The target was a transcriptional regulator from Hyphomicrobiales, or possibly one domain of it.

Target sequence: MDRTLFNSLCKAGKFKEALSLAVQGREHEKYAPSRFSMDKRTGLPIFYRGNKRVEADATGEWQLAKNSKP

Starting minibinder sequence: SPKEEMEEKRLVAEILIKIALVLRFLEMPKDRRMARRYLRRLKRRLERVKRPGEATRSAIRYIERLVRGELSAREARREILKIGDFL

Predicted complex (target, then binder):
């Protein structure tokens, strides 16, 4: 997931590498979102494909989100 | 200071990654307005940086171009990497 790897690279001061991982190689579109919304509580985007939440990992590939939260 | 510079660069990289995740929605008419709203919020976070370095200044100009519709998603991804050269 980009958050974990991103934080690790940032702790090492490797900000260009963290950036490159996030924007490079978006070849897989299986779970690509069809829309998104903004979570007003956090200010973060929530991505959807149909009725399912999706999220991008650290390589930029979309995956089904964990359904452990409302 | 070196610590403040590192935190600024971390902020810029974090914001550029968030932009990359939403670039495709700028080309989708039904999502474009919300994507632009989000980009403006990210720009405001960068504008709070005191004595911004080149990465921060470049990122602000980049967001302005995105909001104005001046870049395709492919061009926008290329421009992100160019800003990365300041990190």
């Amino acid at each position: 997931m980009d958050r974990t790897l991103f934080n690790s690279l940032c702790k090492a001061g490797k900000f260009k590498e963290a950036l490159s991982l996030a924007v490079q190689g978006r070849e897989h579109e299986k779970y690509a979102p069809s829309r998104f919304s903004m979570d007003k509580r956090t200010g973060l985007p929530i991505f959807y494909r149909g009725n399912k939440r999706v999220e991008a990992d650290a390589t930029g590939e979309w995956q089904l989100a964990k359904n452990s939260k409302p | 200071s070196p610590k403040e510079e590192m935190e600024e660069k971390r902020l810029v990289a974090e914001i550029l990654i968030k932009i990359a995740l939403v670039l495709r929605f700028l080309e989708m008419p039904k999502d474009r307005r919300m994507a632009r709203r989000y980009l403006r919020r990210l720009k405001r976070r960068l504008e709070r940086v005191k004595r911004p370095g080149e990465a921060t200044r470049s990122a602000i100009r980049y967001i302005e171009r995105l909001v104005r519709g001046e870049l395709s998603a492919r061009e926008a991804r290329r421009e992100i990497l160019k800003i990365g050269d300041f990190l």

Every structure and change in binding described here was predicted by computation, and none was measured.

## Candidate 1

Predicted affinity following R to A at position 24 turned out about the same, and the starting sequence remained the working design. The arginine, in binder helix 1, had only grazed target A32 and P33, so there was apparently little to lose. Alanine made no lasting contact, while binder L21 settled against target R26.

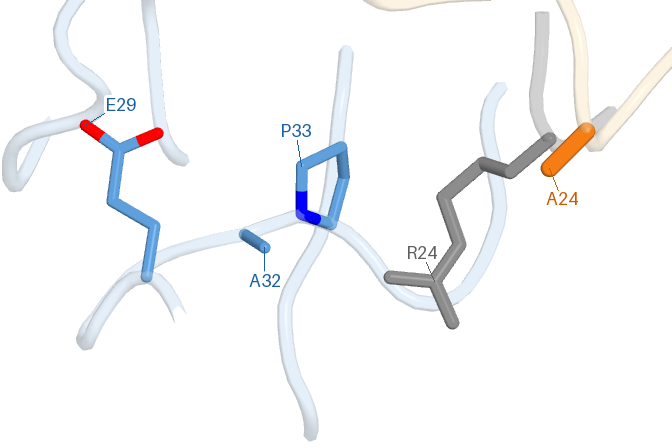
R to A at position 24 near target E29, A32 and P33, with the old side chain gray, the new one orange and target residues blue. Each close-up shows one of several predicted models, with close polar atoms joined by dashes; the text counts only contacts that most of the models share.

## Candidate 2

K to F at position 18 with R to M at position 24 was predicted to be detrimental to binding. Neither original helix 1 residue had engaged the target closely, yet the mutant could not be placed reliably and was dropped. The contacts did not explain the loss.

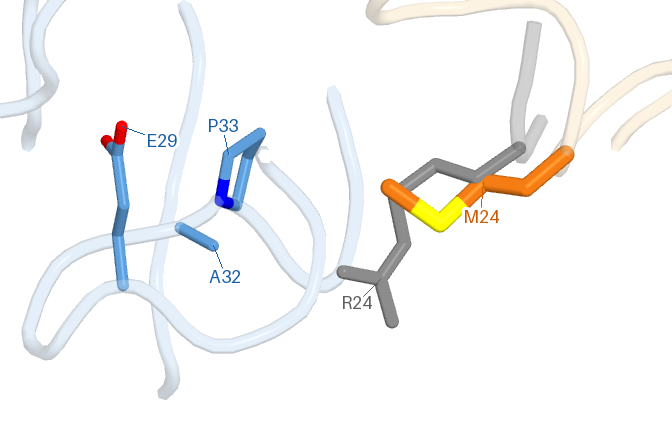
R to M at position 24, beside target E29, A32 and P33.

## Candidate 3

The binder was changed by R to Y at position 10 and L to F at position 21, and modelled binding was impaired. In helix 1, R10 had rested on target C10 and F15, while L21 had brushed target R26, A56 and W62. The mutant had no dependable bound arrangement and was discarded, with neither aromatic ring separately to blame.

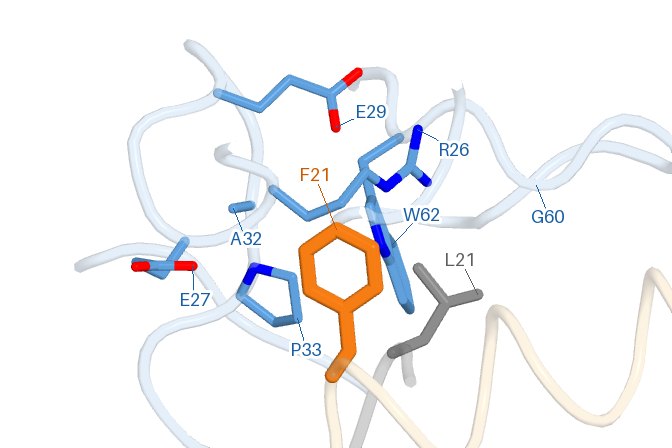
L to F at position 21, with target residues including R26, G60 and W62.

## Candidate 4

For A to H at position 13 with D to E at position 31, the computation gave tighter binding. The helix 1 alanine had scarcely reached target F15 and L19, whereas histidine nestled among target F6, C10, F15, A18 and L19. In helix 2, aspartate had skimmed target S34, R35 and F36; the longer glutamate lay against R35 and hydrogen-bonded to the F36 backbone.

Greater reach plausibly helped at either site or both, although binder I17 lost contact with target A22. Both mutations entered the working design.

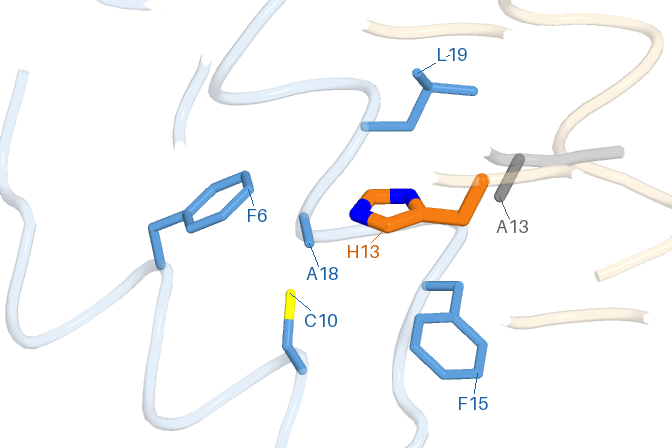
A to H at position 13, among target F6, C10, F15, A18 and L19.

## Candidate 5

Computed affinity after L to I at position 21 was essentially unchanged, so leucine stayed. In the working design it now lay against target A56, G60 and W62. Isoleucine kept those neighbours and added target F47, suggesting that rearranging the same hydrocarbon bulk offered little.

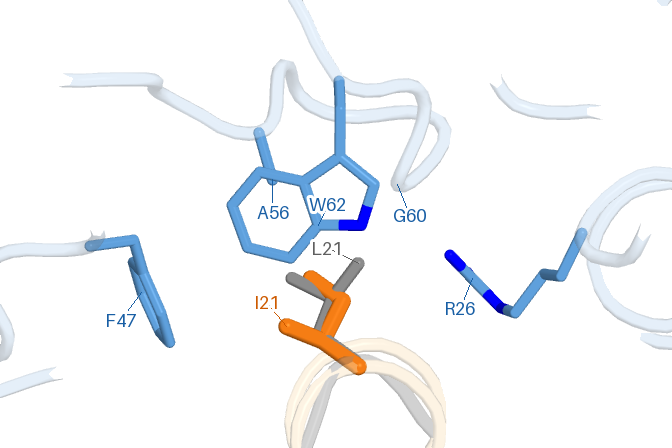
L to I at position 21, near target F47, A56, G60 and W62.

## Candidate 6

L to R at position 21 was expected to be neutral for binding and was not kept. Arginine preserved contact with target A56 and W62, gave up G60, and hydrogen-bonded to the backbone of target D57. That bond may have offset the cost of bringing positive charge near target R26.

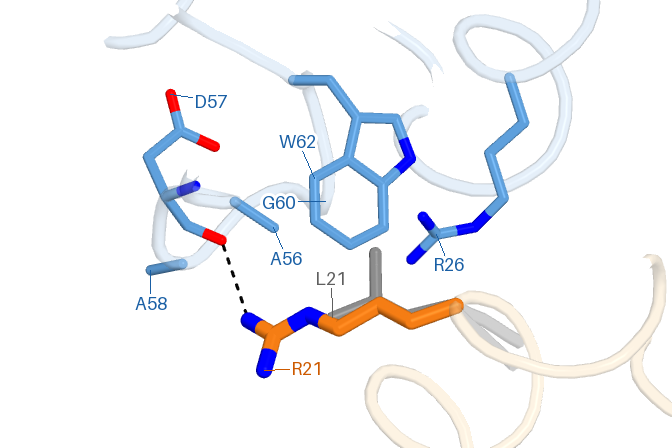
R in place of L at position 21, near target R26, A56, D57 and W62.

## Candidate 7

The binder received L to W at position 21, and a severe impairment of predicted binding followed. Leucine's fit against target A56, G60 and W62 gave way to a complex that could not be modelled with confidence. The large, rigid indole was perhaps too hard to accommodate, unlike the flexible arginine, and it was rejected.

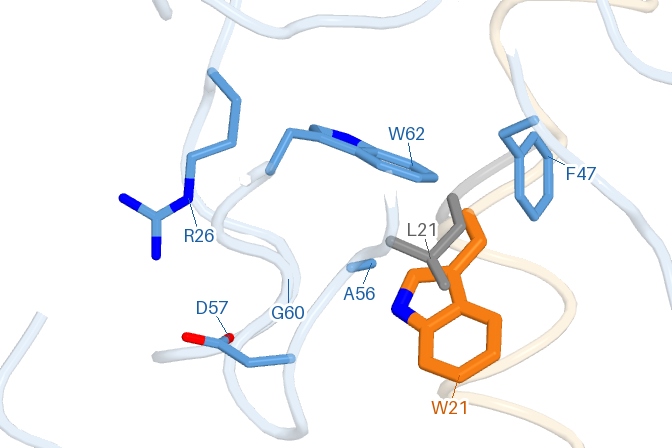
L to W at position 21, near target F47, A56, G60 and W62.

## Candidate 8

For A to L at position 20, binding was computed to be tighter. Alanine in helix 1 had made only glancing contact with target R26, while leucine spread across A22, V23 and R26 of the target helix, probably burying more nonpolar surface. Elsewhere, binder R77 gained a hydrogen bond to the backbone of target V23, and binder R41 lost one to target G43. L20 joined the working design.

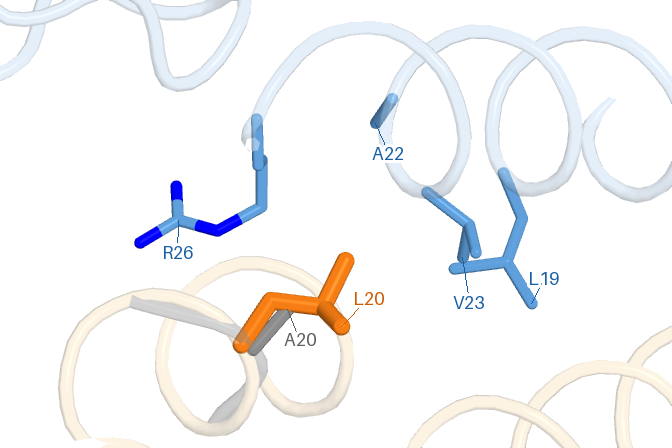
A to L at position 20, beside target L19, A22, V23 and R26.

## Candidate 9

Modelled affinity following R to Q at position 41 came out much the same. The helix 2 arginine had leaned on target G43, and glutamine hydrogen-bonded to that residue's backbone instead. Either polar side chain seemed to serve, and arginine was retained.

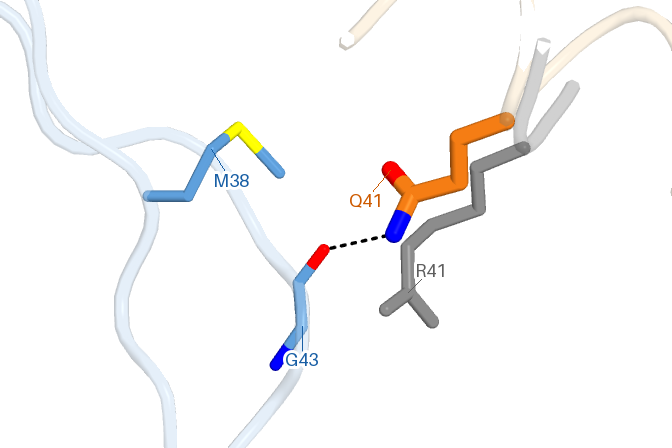
R to Q at position 41, with target M38 and G43.

## Candidate 10

Relative to the working design, E to Y at position 31 was predicted to be neutral. Tyrosine kept the contact with target R35 and replaced glutamate's hydrogen bond to the target F36 backbone with packing against that residue. Binder R41 also regained its bond to target G43. The exchange appeared even and was not adopted.

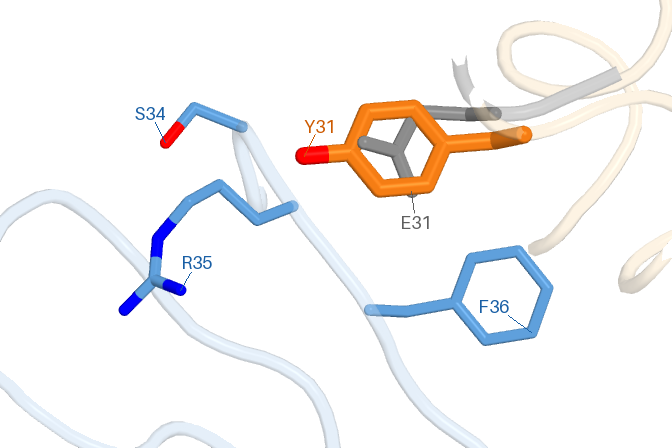
E to Y at position 31, along target S34, R35 and F36.

## Candidate 11

The binder was altered by F to I at position 25, and computed binding suffered. From helix 1, the phenyl ring had covered target P33, S34, R35, F36 and F47, whereas isoleucine reached only P33 and F36. A broad, flat side chain seemed better suited to this surface, formed mostly by strands, and phenylalanine stayed.

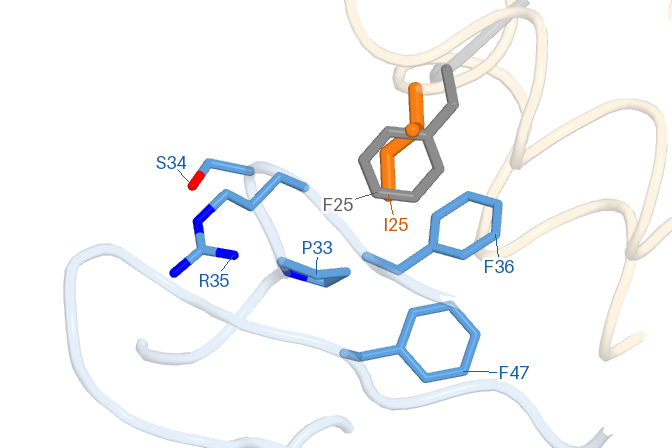
F to I at position 25, facing target P33, S34, R35, F36 and F47.

## Candidate 12

For M to Y at position 6 with L to M at position 87, computed binding was practically unaltered. In helix 1, tyrosine maintained methionine's contacts with target G13 and F15 and added a hydrogen bond to the target C10 backbone. At the binder's C terminus, methionine met target F15 as leucine had.

However, binder R10 lost its own bond to that backbone, and binder R77 slipped off target V23. Gains and losses may have cancelled, and neither mutation was kept.

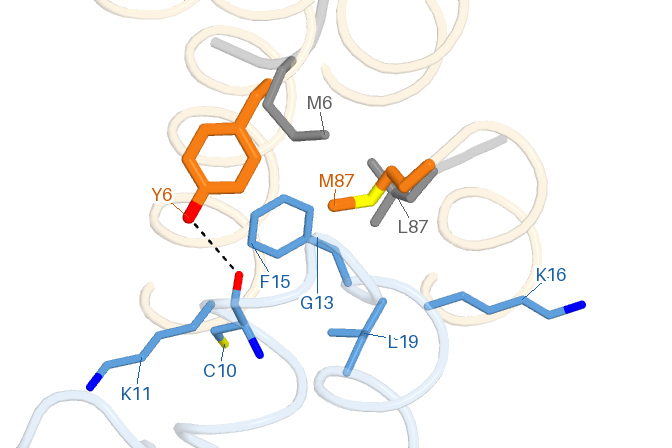
M to Y at position 6 and L to M at position 87, around target C10, G13 and F15.

## Candidate 13

Predicted affinity following L to F at position 21 and E to G at position 31 turned out lower. Phenylalanine held target A56 and W62 but lost G60. Glycine surrendered both the contact with target R35 and the hydrogen bond to target F36, and may also have loosened helix 2. Either mutation could have been responsible, and both were set aside.

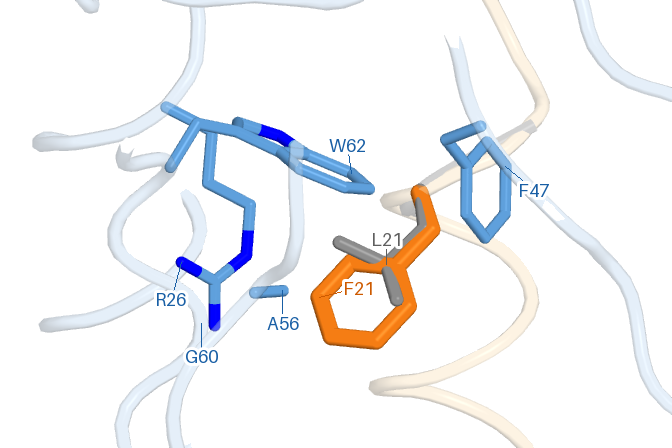
L to F at position 21, near target A56, G60 and W62.

## Candidate 14

A to Y at position 35 was expected to leave binding about level with the working design. Both residues touched target F36 from helix 2, so the larger ring found no new partner and was not retained. Binder R41 recovered its bond to target G43, but binder E31 lost its bond to target F36, binder R77 left target V23, and binder R24 approached the similarly charged target R49.

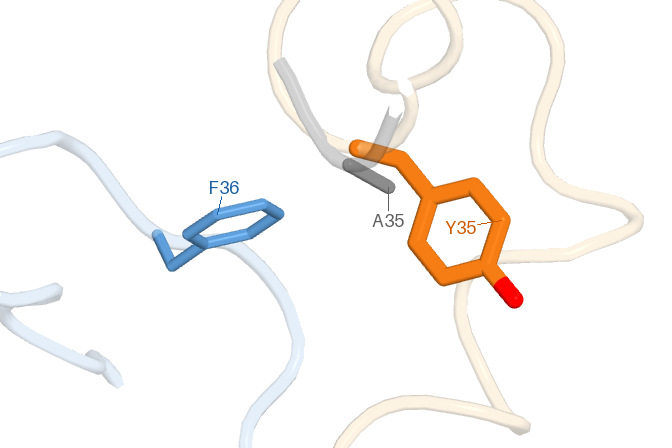
A to Y at position 35, beside target F36.

## Candidate 15

The binder was changed by L to D at position 21, and a large enhancement of predicted binding followed. Leucine had offered only nonpolar contact with target A56, G60 and W62. Aspartate formed a salt bridge with target R26 while sitting against target F47 and W62. Charge pairing was the likeliest explanation, since none of the other residues tried here could supply a negative partner for that arginine.

The gain came even though binder H13 withdrew from target C10 and A18, and binder E31 lost its bond to target F36. Binder R41 bonded to target G43 again. D21 was carried into the working design.

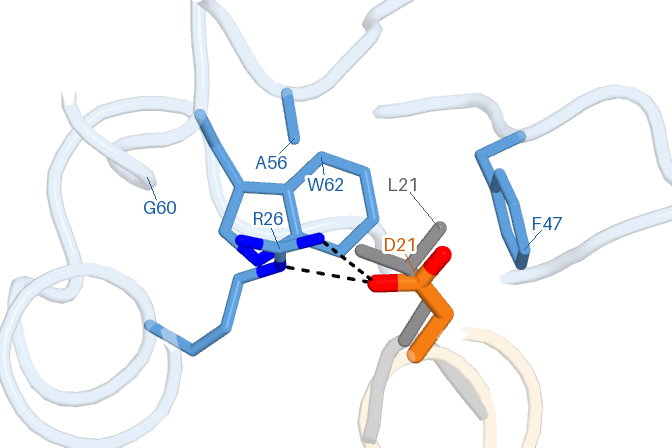
L to D at position 21, with target R26, F47 and W62.

## Candidate 16

For F to I at position 25, now alongside binder D21, the computation gave weaker binding. This time isoleucine kept all of the ring's target partners, but its surroundings shifted. Binder R24 lost its packing and hydrogen bond with target P33 and neared the positive target R49, while binder A35 parted from target F36. New contacts from binder V22 to target F36 and binder M28 to target S34 apparently did not compensate, and phenylalanine again stayed.

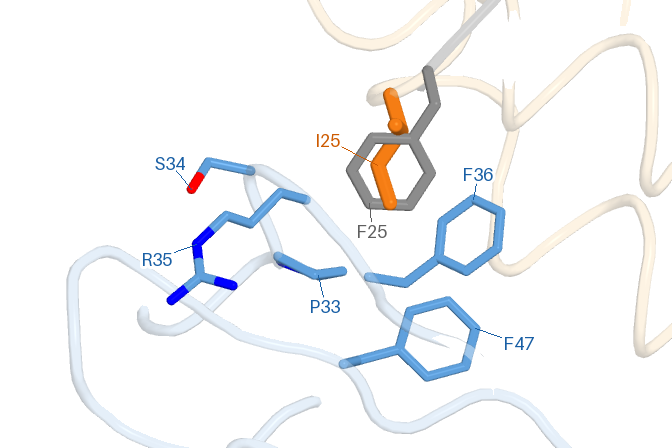
F to I at position 25, against target P33, S34, R35, F36 and F47.

## Candidate 17

Modelled affinity after L to M at position 20 and R to I at position 41 was far lower, and the pair was dropped. Methionine touched target A22, V23 and R26 just as leucine had, and binder H13 regained target A18. Isoleucine, whose side chain cannot donate a hydrogen bond, lost the link to target G43.

That bond had come and gone in neutral candidates, so its loss hardly explained so large a fall. Methionine's flexibility may have contributed, but neither mutation was tested alone.

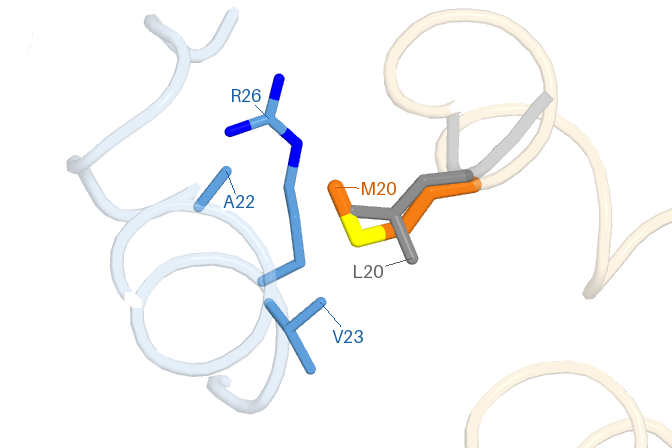
L to M at position 20, beside target A22, V23 and R26.

## Candidate 18

R to F at position 10 with L to R at position 16 was predicted to be strongly detrimental to binding. Phenylalanine stayed on target F15 but lacked arginine's hydrogen bond to the target C10 backbone. Further along helix 1, the new arginine still met target L19, bringing a charge to a hydrophobic contact. Binder M6 left target F15, while binder L81 reached target L19. Either mutation could have been costly, and neither was kept.

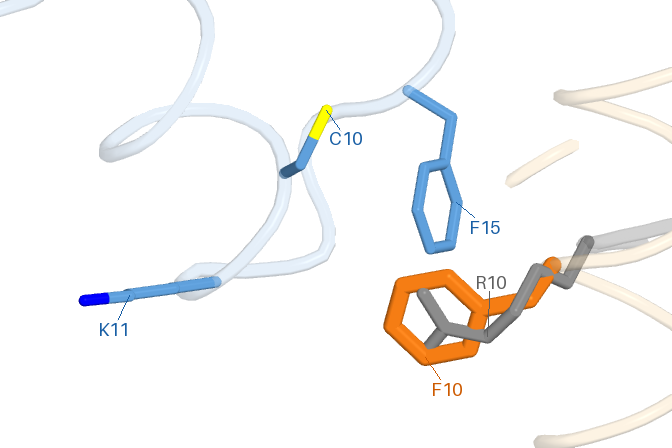
R to F at position 10, near target C10, K11 and F15.

## Candidate 19

The binder received D to E at position 85, with no net effect on computed binding. In helix 4, glutamate preserved the salt bridge to target K16 and added packing against it, while binder H13 recovered target C10 and A18. Either acid seemed adequate, and aspartate remained.

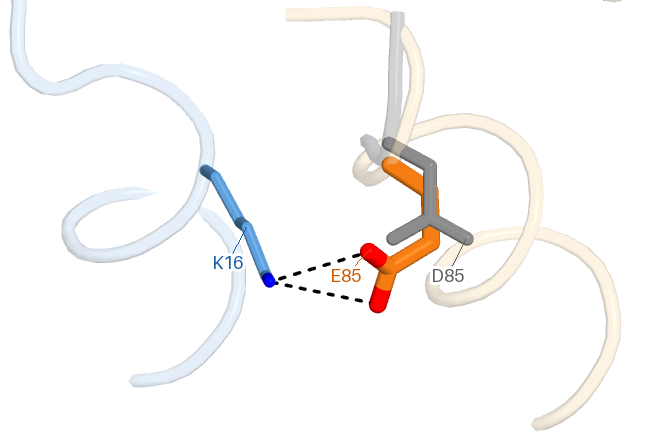
D to E at position 85, opposite target K16.

## The resulting design

The best design overall was candidate 15, predicted to bind far better than the start. It combined A to H at position 13, A to L at position 20, L to D at position 21 and D to E at position 31.

Final sequence: SPKEEMEEKRLVHEILIKILDVLRFLEMPKERRMARRYLRRLKRRLERVKRPGEATRSAIRYIERLVRGELSAREARREILKIGDFL

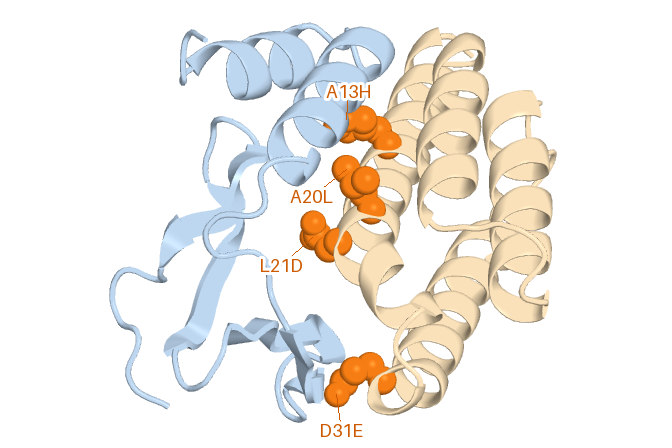
The whole final complex, with the target pale blue, the binder pale orange and side chains that differ from the start as orange spheres.

## What the predictions favored

Binder helix 1 carried much of the interface. The predictions favored aspartate at position 21 to pair with target R26, leucine at 20 to cover target A22 and V23, and phenylalanine at 25 across target P33 to F36 and F47. Histidine at 13, among target F6, F15 and L19, was favored jointly with glutamate at 31 beside target R35, where tyrosine served about equally well.

The best design also kept a nonpolar residue at binder position 16, hydrogen-bond donors at 10 and 41 facing the target backbone, and an acid at 85 opposite target K16. Evidence against replacing those at 10, 16 and 41 with different chemistry came only from paired mutations.

The predictions argued against tryptophan at binder position 21 and isoleucine at 25 and, less certainly, against phenylalanine at 21, methionine at 20 and glycine at 31. Extra bulk or an extra contact often changed nothing. The clearest modelled gains came from filling space beside nonpolar target surface and from giving a target charge its partner.